# Fitting a nanobody to the aromatic face of a START-like domain

The target, a START-like domain-containing protein from Bacteroidales, poses a problem of mixed chemistry. Its site combines aromatic and aliphatic side chains with acids and amides, so a binder has to cover greasy surface without stranding polar groups away from water or a partner.

Target sequence: MTKEKFHIEYDMRNTPVAMLWSYISTAYGLKEWFADNARQTGKEVVLDWNGVEQTVQIVAIRTDKFVRYHWAEENDKSYFELRISQSELTDGTMLTVTDFAEPDDVEEAKDLWNYQIETLQRILGCV

Starting nanobody (VHH): EVQLVESGGGLVQAGGSLRLSCVASGIGKMLLVVAWYRQPPGNERDWVATIPWSGKNYADSVKGRFTVSRDNAKNTLYLQMNSLEPEDTATYYCWDINQDIWGQGTLVTVSS

Predicted structure:
């Protein structure tokens, strides 16, 4: 195993769980922040960036809690996961991203996630 | 607006190596999905390599010889070209696919 697992936590402020869930778990939601377009057939979501398509497969999902995606082109067991949690103290909504990358690529992968989640945060009014 | 500037081209002997850079400048978008293309003299642009969101894809003619990478902190895309052949002679362009912006190109000439 050559990839390193990493996590990033994001503060989604007062975003309702159901709203955040719809943006992370559906093609309709993912096309608003993660890709330029998306379409879903069963457990496969085809993501499109100006004609460059990549497919993810939903490999685990629990409504309002988490969704786990595997890049269909990868021959390993790696995935990325989008997980929702709430603070009992503040009732704030948190989004945790889990992903895998080669050790030399982890900081670049984190930069990509930070950029994409910032877009999601702007859409949801978290800024 | 975002502008792309390629550099690193030049004259190199067959079997040699070059590293091309493509630096994005201007207001604030990170390179997400990007590609390298090349245009041989008198021909159309040919696809070389793409960095989609996950993974890297290469044209068959360059697999094993060329490697793409990027450095998000510097907003820079790289093309490492090894074992160069005269058929690799071309103007090399980077393309920011999301914004549909092309660089102006850098010439690579590979001599026998």
């Amino acid at each position: 195993m050559t990839k390193e697992k990493f996590h990033i936590e994001y503060d989604m402020r007062n975003t309702p769980v159901a709203m955040l869930w719809s943006y992370i778990s559906t093609a309709y939601g993912l096309k608003e922040w993660f890709a330029d377009n998306a379409r879903q057939t069963g457990k496969e979501v085809v993501l499109d960036w100006n004609g460059v398509e990549q497919t993810v497969q939903i490999v685990a999902i629990r409504t309002d809690k988490f969704v786990r995606y595997h890049w269909a082109e990868e021959n390993d067991k790696s995935y990325f996961e989008l997980r929702i949690s709430q603070s009992e103290l503040t009732d704030g909504t948190m989004l945790t991203v889990t992903d895998f990358a080669e050790p030399d690529d982890v900081e670049e992968a984190k930069d990509l996630w930070n950029y994409q989640i910032e877009t999601l945060q702007r859409i949801l009014g978290c800024v | 607006e975002v502008q792309l500037v390629e550099s690193g081209g030049g004259l190199v002997q067959a079997g040699g190596s070059l590293r091309l850079s493509c630096v994005a400048s201007g207001i604030g978008k990170m390179l997400l999905v990007v590609a390298w293309y090349r245009q041989p003299p008198g021909n159309e642009r040919d696809w070389v390599a793409t960095i989609p969101w996950s993974g890297k894809n290469y044209a068959d003619s360059v697999k094993g010889r060329f490697t793409v990478s990027r450095d998000n902190a510097k907003n820079t895309l790289y093309l490492q070209m090894n074992s160069l052949e005269p058929e690799d002679t071309a103007t090399y362009y980077c393309w920011d696919i999301n914004q549909d912006i092309w660089g102006q190109g850098t010439l690579v000439t590979v001599s026998s």

All structures here, and all gains, losses and ties in binding, are computed estimates rather than measurements. Residues are numbered sequentially along each chain, not by an antibody scheme, and edits always refer to the binder.

At the start, CDR1 lies against a target helix carrying L112, Y115 and Q116. In CDR2, W53 sits among the target's F34, W49, W71 and W113. CDR3 meets the target's W49, N50 and V52, while framework residues R70 and N72 engage its E108.

## CDR2 and the target's tryptophans

If P52V/N57T is made, binding is likely to be better. Binder P52 touches only the target's Q54, whereas valine also reaches W49 and W71. Position 57 has no steady contact before or after. The added hydrophobic packing plausibly outweighs losses elsewhere, including a backbone hydrogen bond from binder W53 to target Q54. Both edits are carried forward.

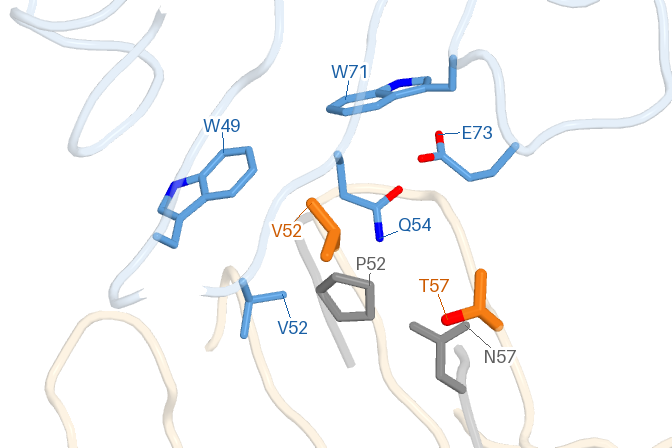
P52V/N57T near target W49, Q54 and W71, with old side chains gray, new ones orange and target residues blue. The close-ups each come from a single predicted structure, whose polar contacts are dashed; only those that persist from model to model count as bonds in the text.

When V52P/D100S is modeled, the complex is strongly destabilized. The binder gives up the valine against target W49 and W71, and a CDR3 aspartate that hydrogen-bonds to target N50. No reliable pose emerges, so the new contacts cannot be read, and the pair is dropped.

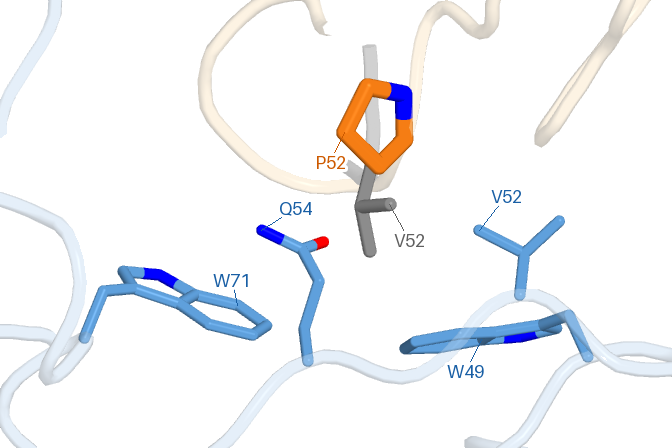
V52P beside target W49, V52, Q54 and W71.

## The loops around the aromatic cluster

Against the best design so far, L32I/D100H likely loses on binding by a wide margin. Either residue at CDR1 position 32 only grazes the target's W49, L112 and Q116, and histidine keeps the hydrogen bond to target N50. Binder N98 loses target W49, but the contacts hardly explain so large a drop.

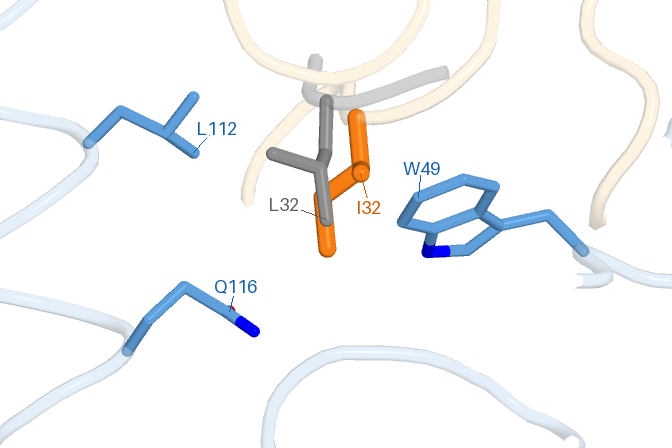
L32I near target W49, L112 and Q116.

If L31N/S54V is made, binding is likely to be poorer. Position 31 stays marginal, while valine gains packing on the target's D105 and A109, where serine has no steady partner. However, framework R70 loses target L112, and framework N72 loses a backbone hydrogen bond to target E108. The new packing may come at the price of shifting the framework.

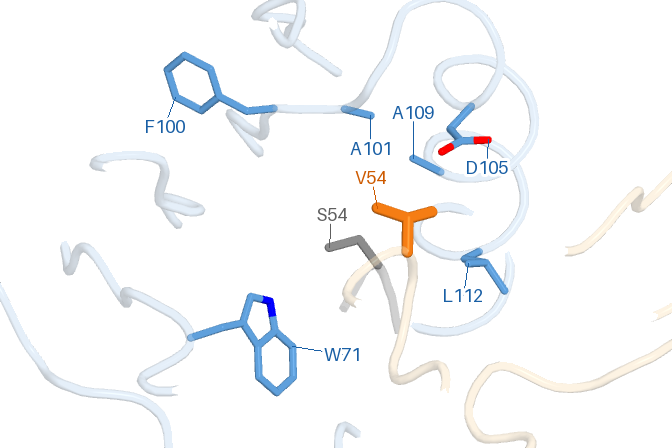
S54V near target D105, A109 and L112.

When I97L/N98K/D100S is modeled, the complex is much less stable. Lysine forms a salt bridge with the target's D36, and hydrogen bonds to target N50 survive, but binder positions 97 and 98 both lose their packing on target W49. An exposed salt bridge may be poor compensation for uncovering a tryptophan.

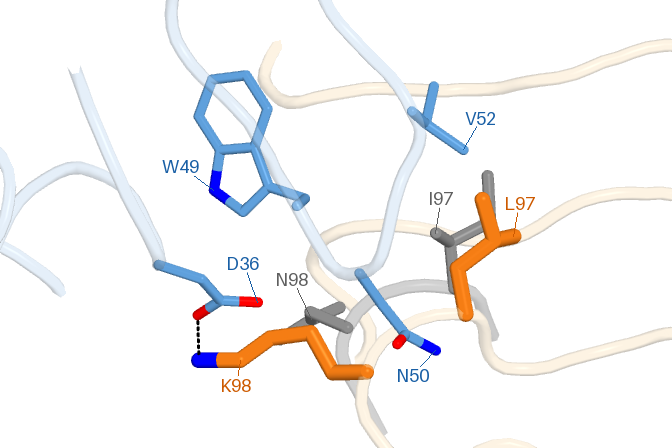
I97L/N98K beside target D36, W49, N50 and V52.

Against the best design so far, W53Y/N98Q likely wins on binding. Tyrosine keeps the target's F34, W71 and Q116, trades W113 for W49, and hydrogen-bonds to Q116 and the backbone of F34. Glutamine preserves the packing on target W49, and binder S54 gains a hydrogen bond to target D99. A smaller ring with a polar group may suit this partly polar pocket, though the edits are not tested separately. Both are kept.

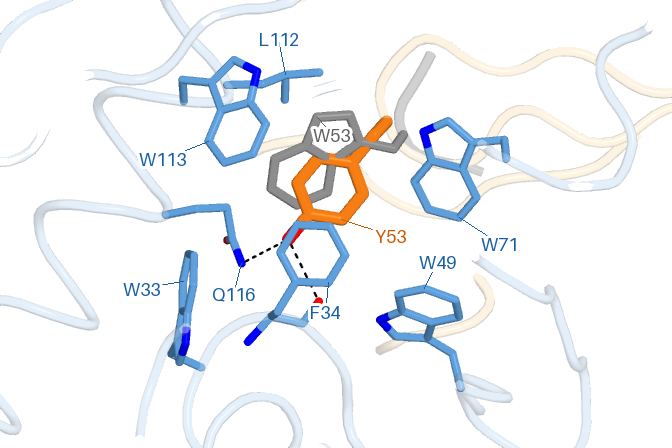
W53Y among target F34, W49, W71, W113 and Q116.

## The target helix and the central pocket

If M30Y/W95S is made, binding is likely to be weaker. In CDR1, tyrosine touches the same target residues as methionine: D111, L112 and Y115. In CDR3, serine cannot replace tryptophan's packing on target V52, and binder D100 loses target N50. The missing bulk in CDR3 is a plausible cause, and binder S54 also loses its hydrogen bond.

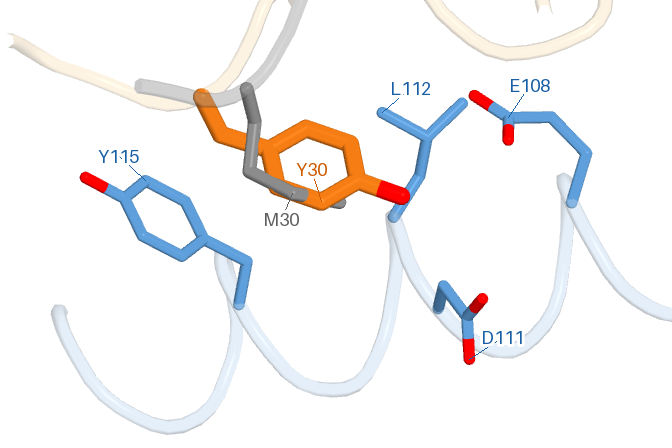
M30Y against target D111, L112 and Y115.

When M30I/V33Y is modeled, the complex is greatly destabilized. Isoleucine loses the target's L112, while tyrosine stays on W49 and adds a hydrogen bond to Q116. New polar contacts appear elsewhere, but binder V52 leaves target W71 and binder R70 loses its salt bridge to target E108. This suggests that the branched side chain, the larger ring or both shift the binder out of a better fit.

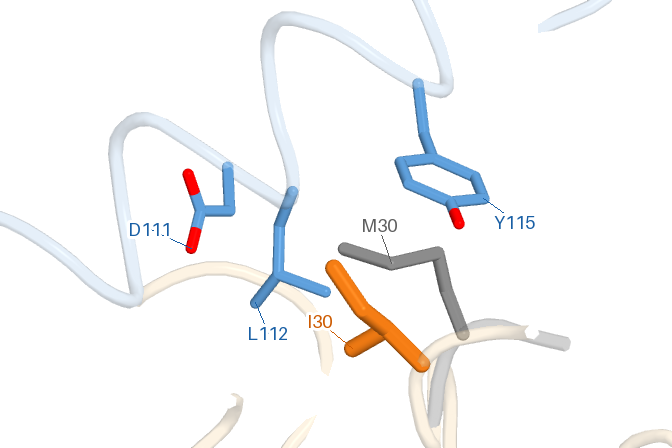
M30I against target D111, L112 and Y115.

Against the best design so far, M30L/Y53H/G55L likely comes out ahead on binding. L30 holds the target's L112 and Y115 but releases D111. Histidine packs on target F34, L112, W113 and Q116, giving up W49, W71 and tyrosine's hydrogen bonds. Where glycine only brushes target E74, L55 covers Q54, W71, E73 and E74. This new coverage is an appealing explanation, although the three edits share the credit and are carried forward together.

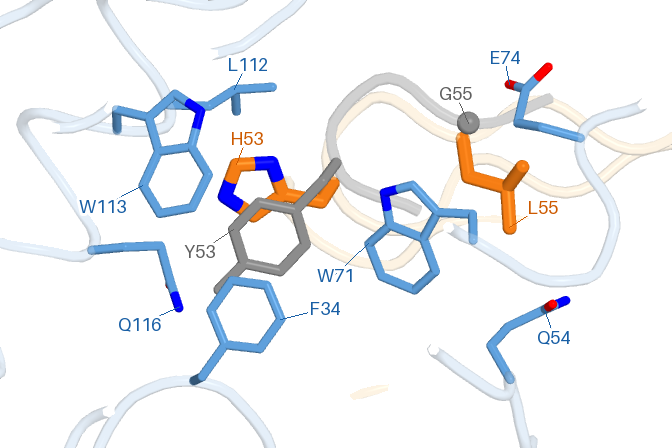
Y53H/G55L near target F34, Q54, W71, E74 and W113.

If H53M/S54T/Q99R is made, binding is likely to be comparable. Methionine retains histidine's partners and adds the target's W71, threonine reaches target A109, and arginine in CDR3 merely skims target Y115. Binder L32 loses target Q116. The pocket appears to accept a flexible nonpolar chain in place of a ring, but the best design so far stays unchanged.

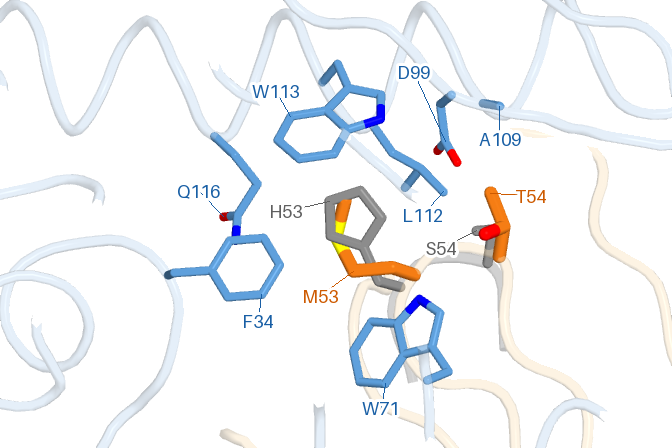
H53M/S54T near target F34, W71, A109, L112 and W113.

## The target's W71 and its acidic rim

When V52I/L55S is modeled, the complex is destabilized. Isoleucine keeps the same partners as valine. Serine still touches the target's W71 and hydrogen-bonds to E74, but loses the packing on Q54, E73 and E74. A hydrogen bond that competes with water may be worth less than leucine's broad coverage.

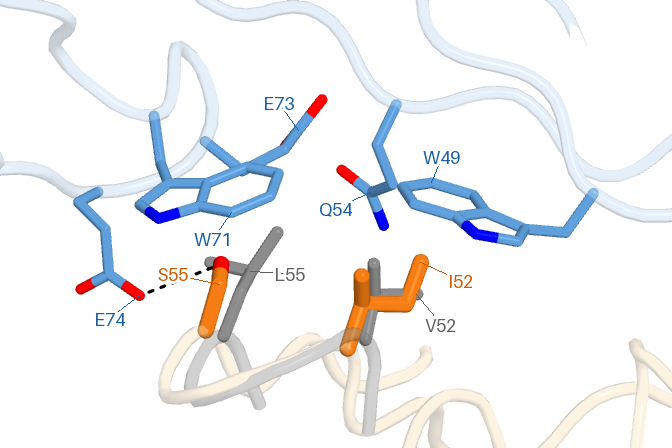
V52I/L55S near target W49, Q54, W71, E73 and E74.

Against the best design so far, V52L/L55V likely loses on binding. Position 52 again keeps its partners, while the shorter valine at 55 holds the target's W71 and E73 but misses Q54 and E74. Hydrophobicity alone seems insufficient at 55, though extra bulk at 52 could contribute to both this loss and the previous one.

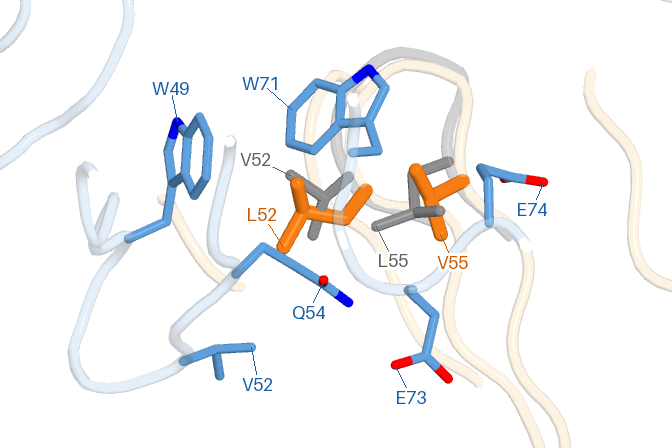
V52L/L55V near target W49, Q54, W71, E73 and E74.

If S54K/L55F is made, binding is likely to be poorer. Lysine packs on the target's W71 and forms a salt bridge with E74, and phenylalanine keeps all of leucine's partners. Yet despite small gains nearby, binder V52 loses target W71, binder H53 loses target F34, and binder L30 no longer packs on target Y115. Two larger side chains may crowd their neighbors out of place.

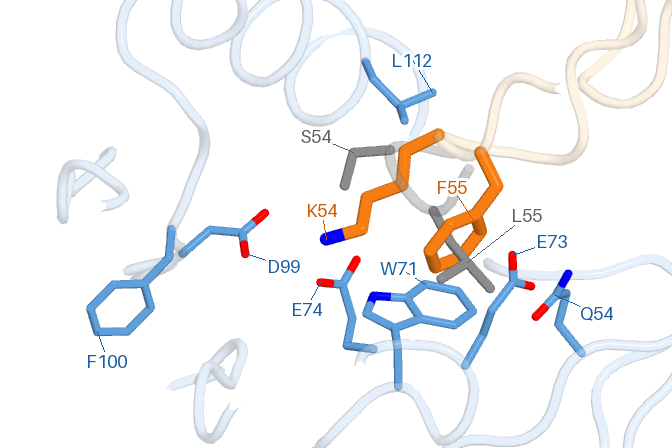
S54K/L55F near target Q54, W71, E73 and E74.

## The edges and center of the interface

When K29Y/T57A is modeled, the complex is less stable. Binder K29 packs on the target's Y115, whereas tyrosine finds no steady partner. Binder T57 now rests on target E73, which alanine scarcely reaches. Binder L55 also loses target E73, and binder V52 loses target Q54, suggesting that edge residues help seat the center.

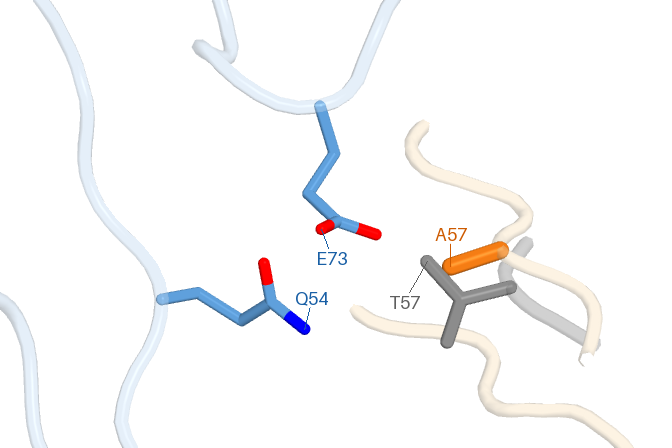
T57A beside target Q54 and E73.

Against the best design so far, V52P/D100G likely loses heavily on binding. Proline keeps the target's W49 and Q54 but not W71, and framework N72 loses hydrogen bonds to target E108. Position 100 has only a faint contact with target N50 either way. The result fits a preference for valine at 52, but both returns to proline also remove binder D100, so the causes remain entangled.

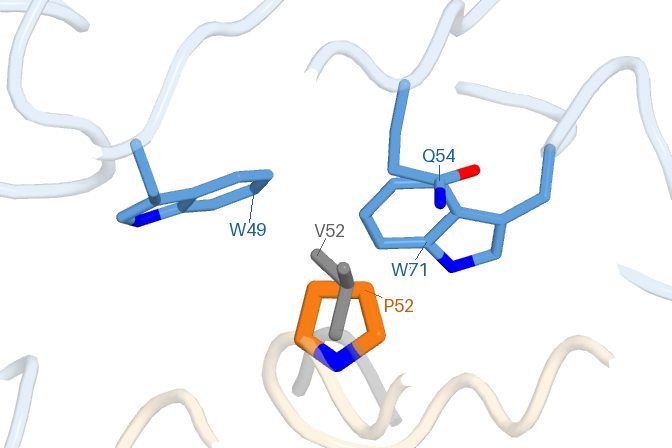
V52P beside target W49, Q54 and W71.

If H53M/Q99R is made, binding is likely to be about the same. Methionine keeps the target's F34 and Q116 and gains W71, while losing L112 and W113. Neither residue at binder position 99 has a steady contact. Since these edits also tie when S54T accompanies them, that threonine appears to matter little. The pair is not adopted.

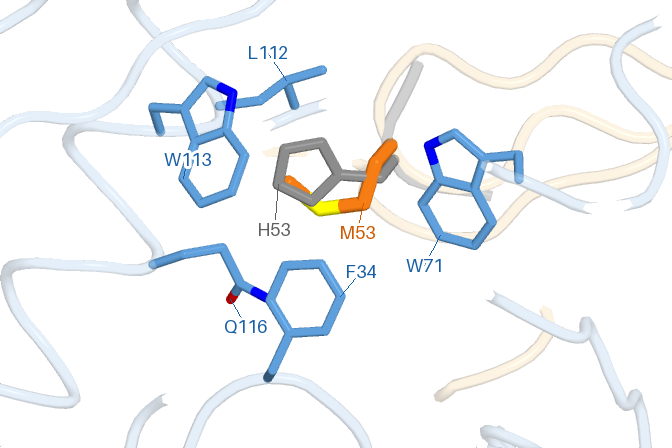
H53M among target F34, W71, L112, W113 and Q116.

## What this target wants from a binder

The best design overall carries M30L/P52V/W53H/G55L/N57T/N98Q. Its interface is modeled with confidence, and it is predicted to bind far better than the starting nanobody.

Final sequence: EVQLVESGGGLVQAGGSLRLSCVASGIGKLLLVVAWYRQPPGNERDWVATIVHSLKTYADSVKGRFTVSRDNAKNTLYLQMNSLEPEDTATYYCWDIQQDIWGQGTLVTVSS

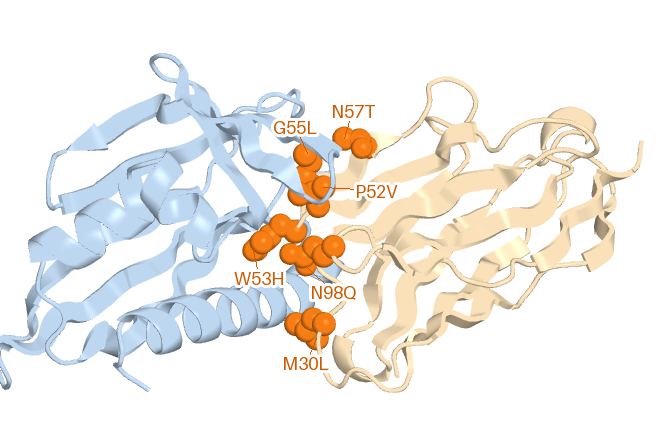
The final complex, with the target pale blue, the binder pale orange and side chains that differ from the start shown as orange spheres.

The predictions favor a CDR2 of moderately sized side chains that spread over the target's aromatic cluster. Binder V52 spans target W49 and W71, histidine or methionine at 53 sits against target F34 and Q116, and binder L55 covers target W71 and its acidic rim. Position 54 does well as serine or threonine, and binder T57 rests on target E73.

Around this center, the favored design holds the target helix with K29, L30 and L32 of CDR1 and with framework N72, which hydrogen-bonds to target E108. In CDR3, W95 and I97 supply nonpolar bulk against target V52, while I97 and Q98 cover target W49. Polar support comes from binder Q98 to target D36, binder K56 to target D105, and the backbone of binder I97 to target N50.

Because edits come in groups, the warnings are inferences. The predictions disfavor proline at binder position 52, shorter side chains at 55 or 95, and crowding at 33 or at 54 and 55 together. Every design that replaces binder D100 fares far worse, so it is prudent to keep it despite its faint final contact. Above all, avoid gaining a salt bridge or hydrogen bond at the expense of packing on the target's W49, W71 and the rim around them.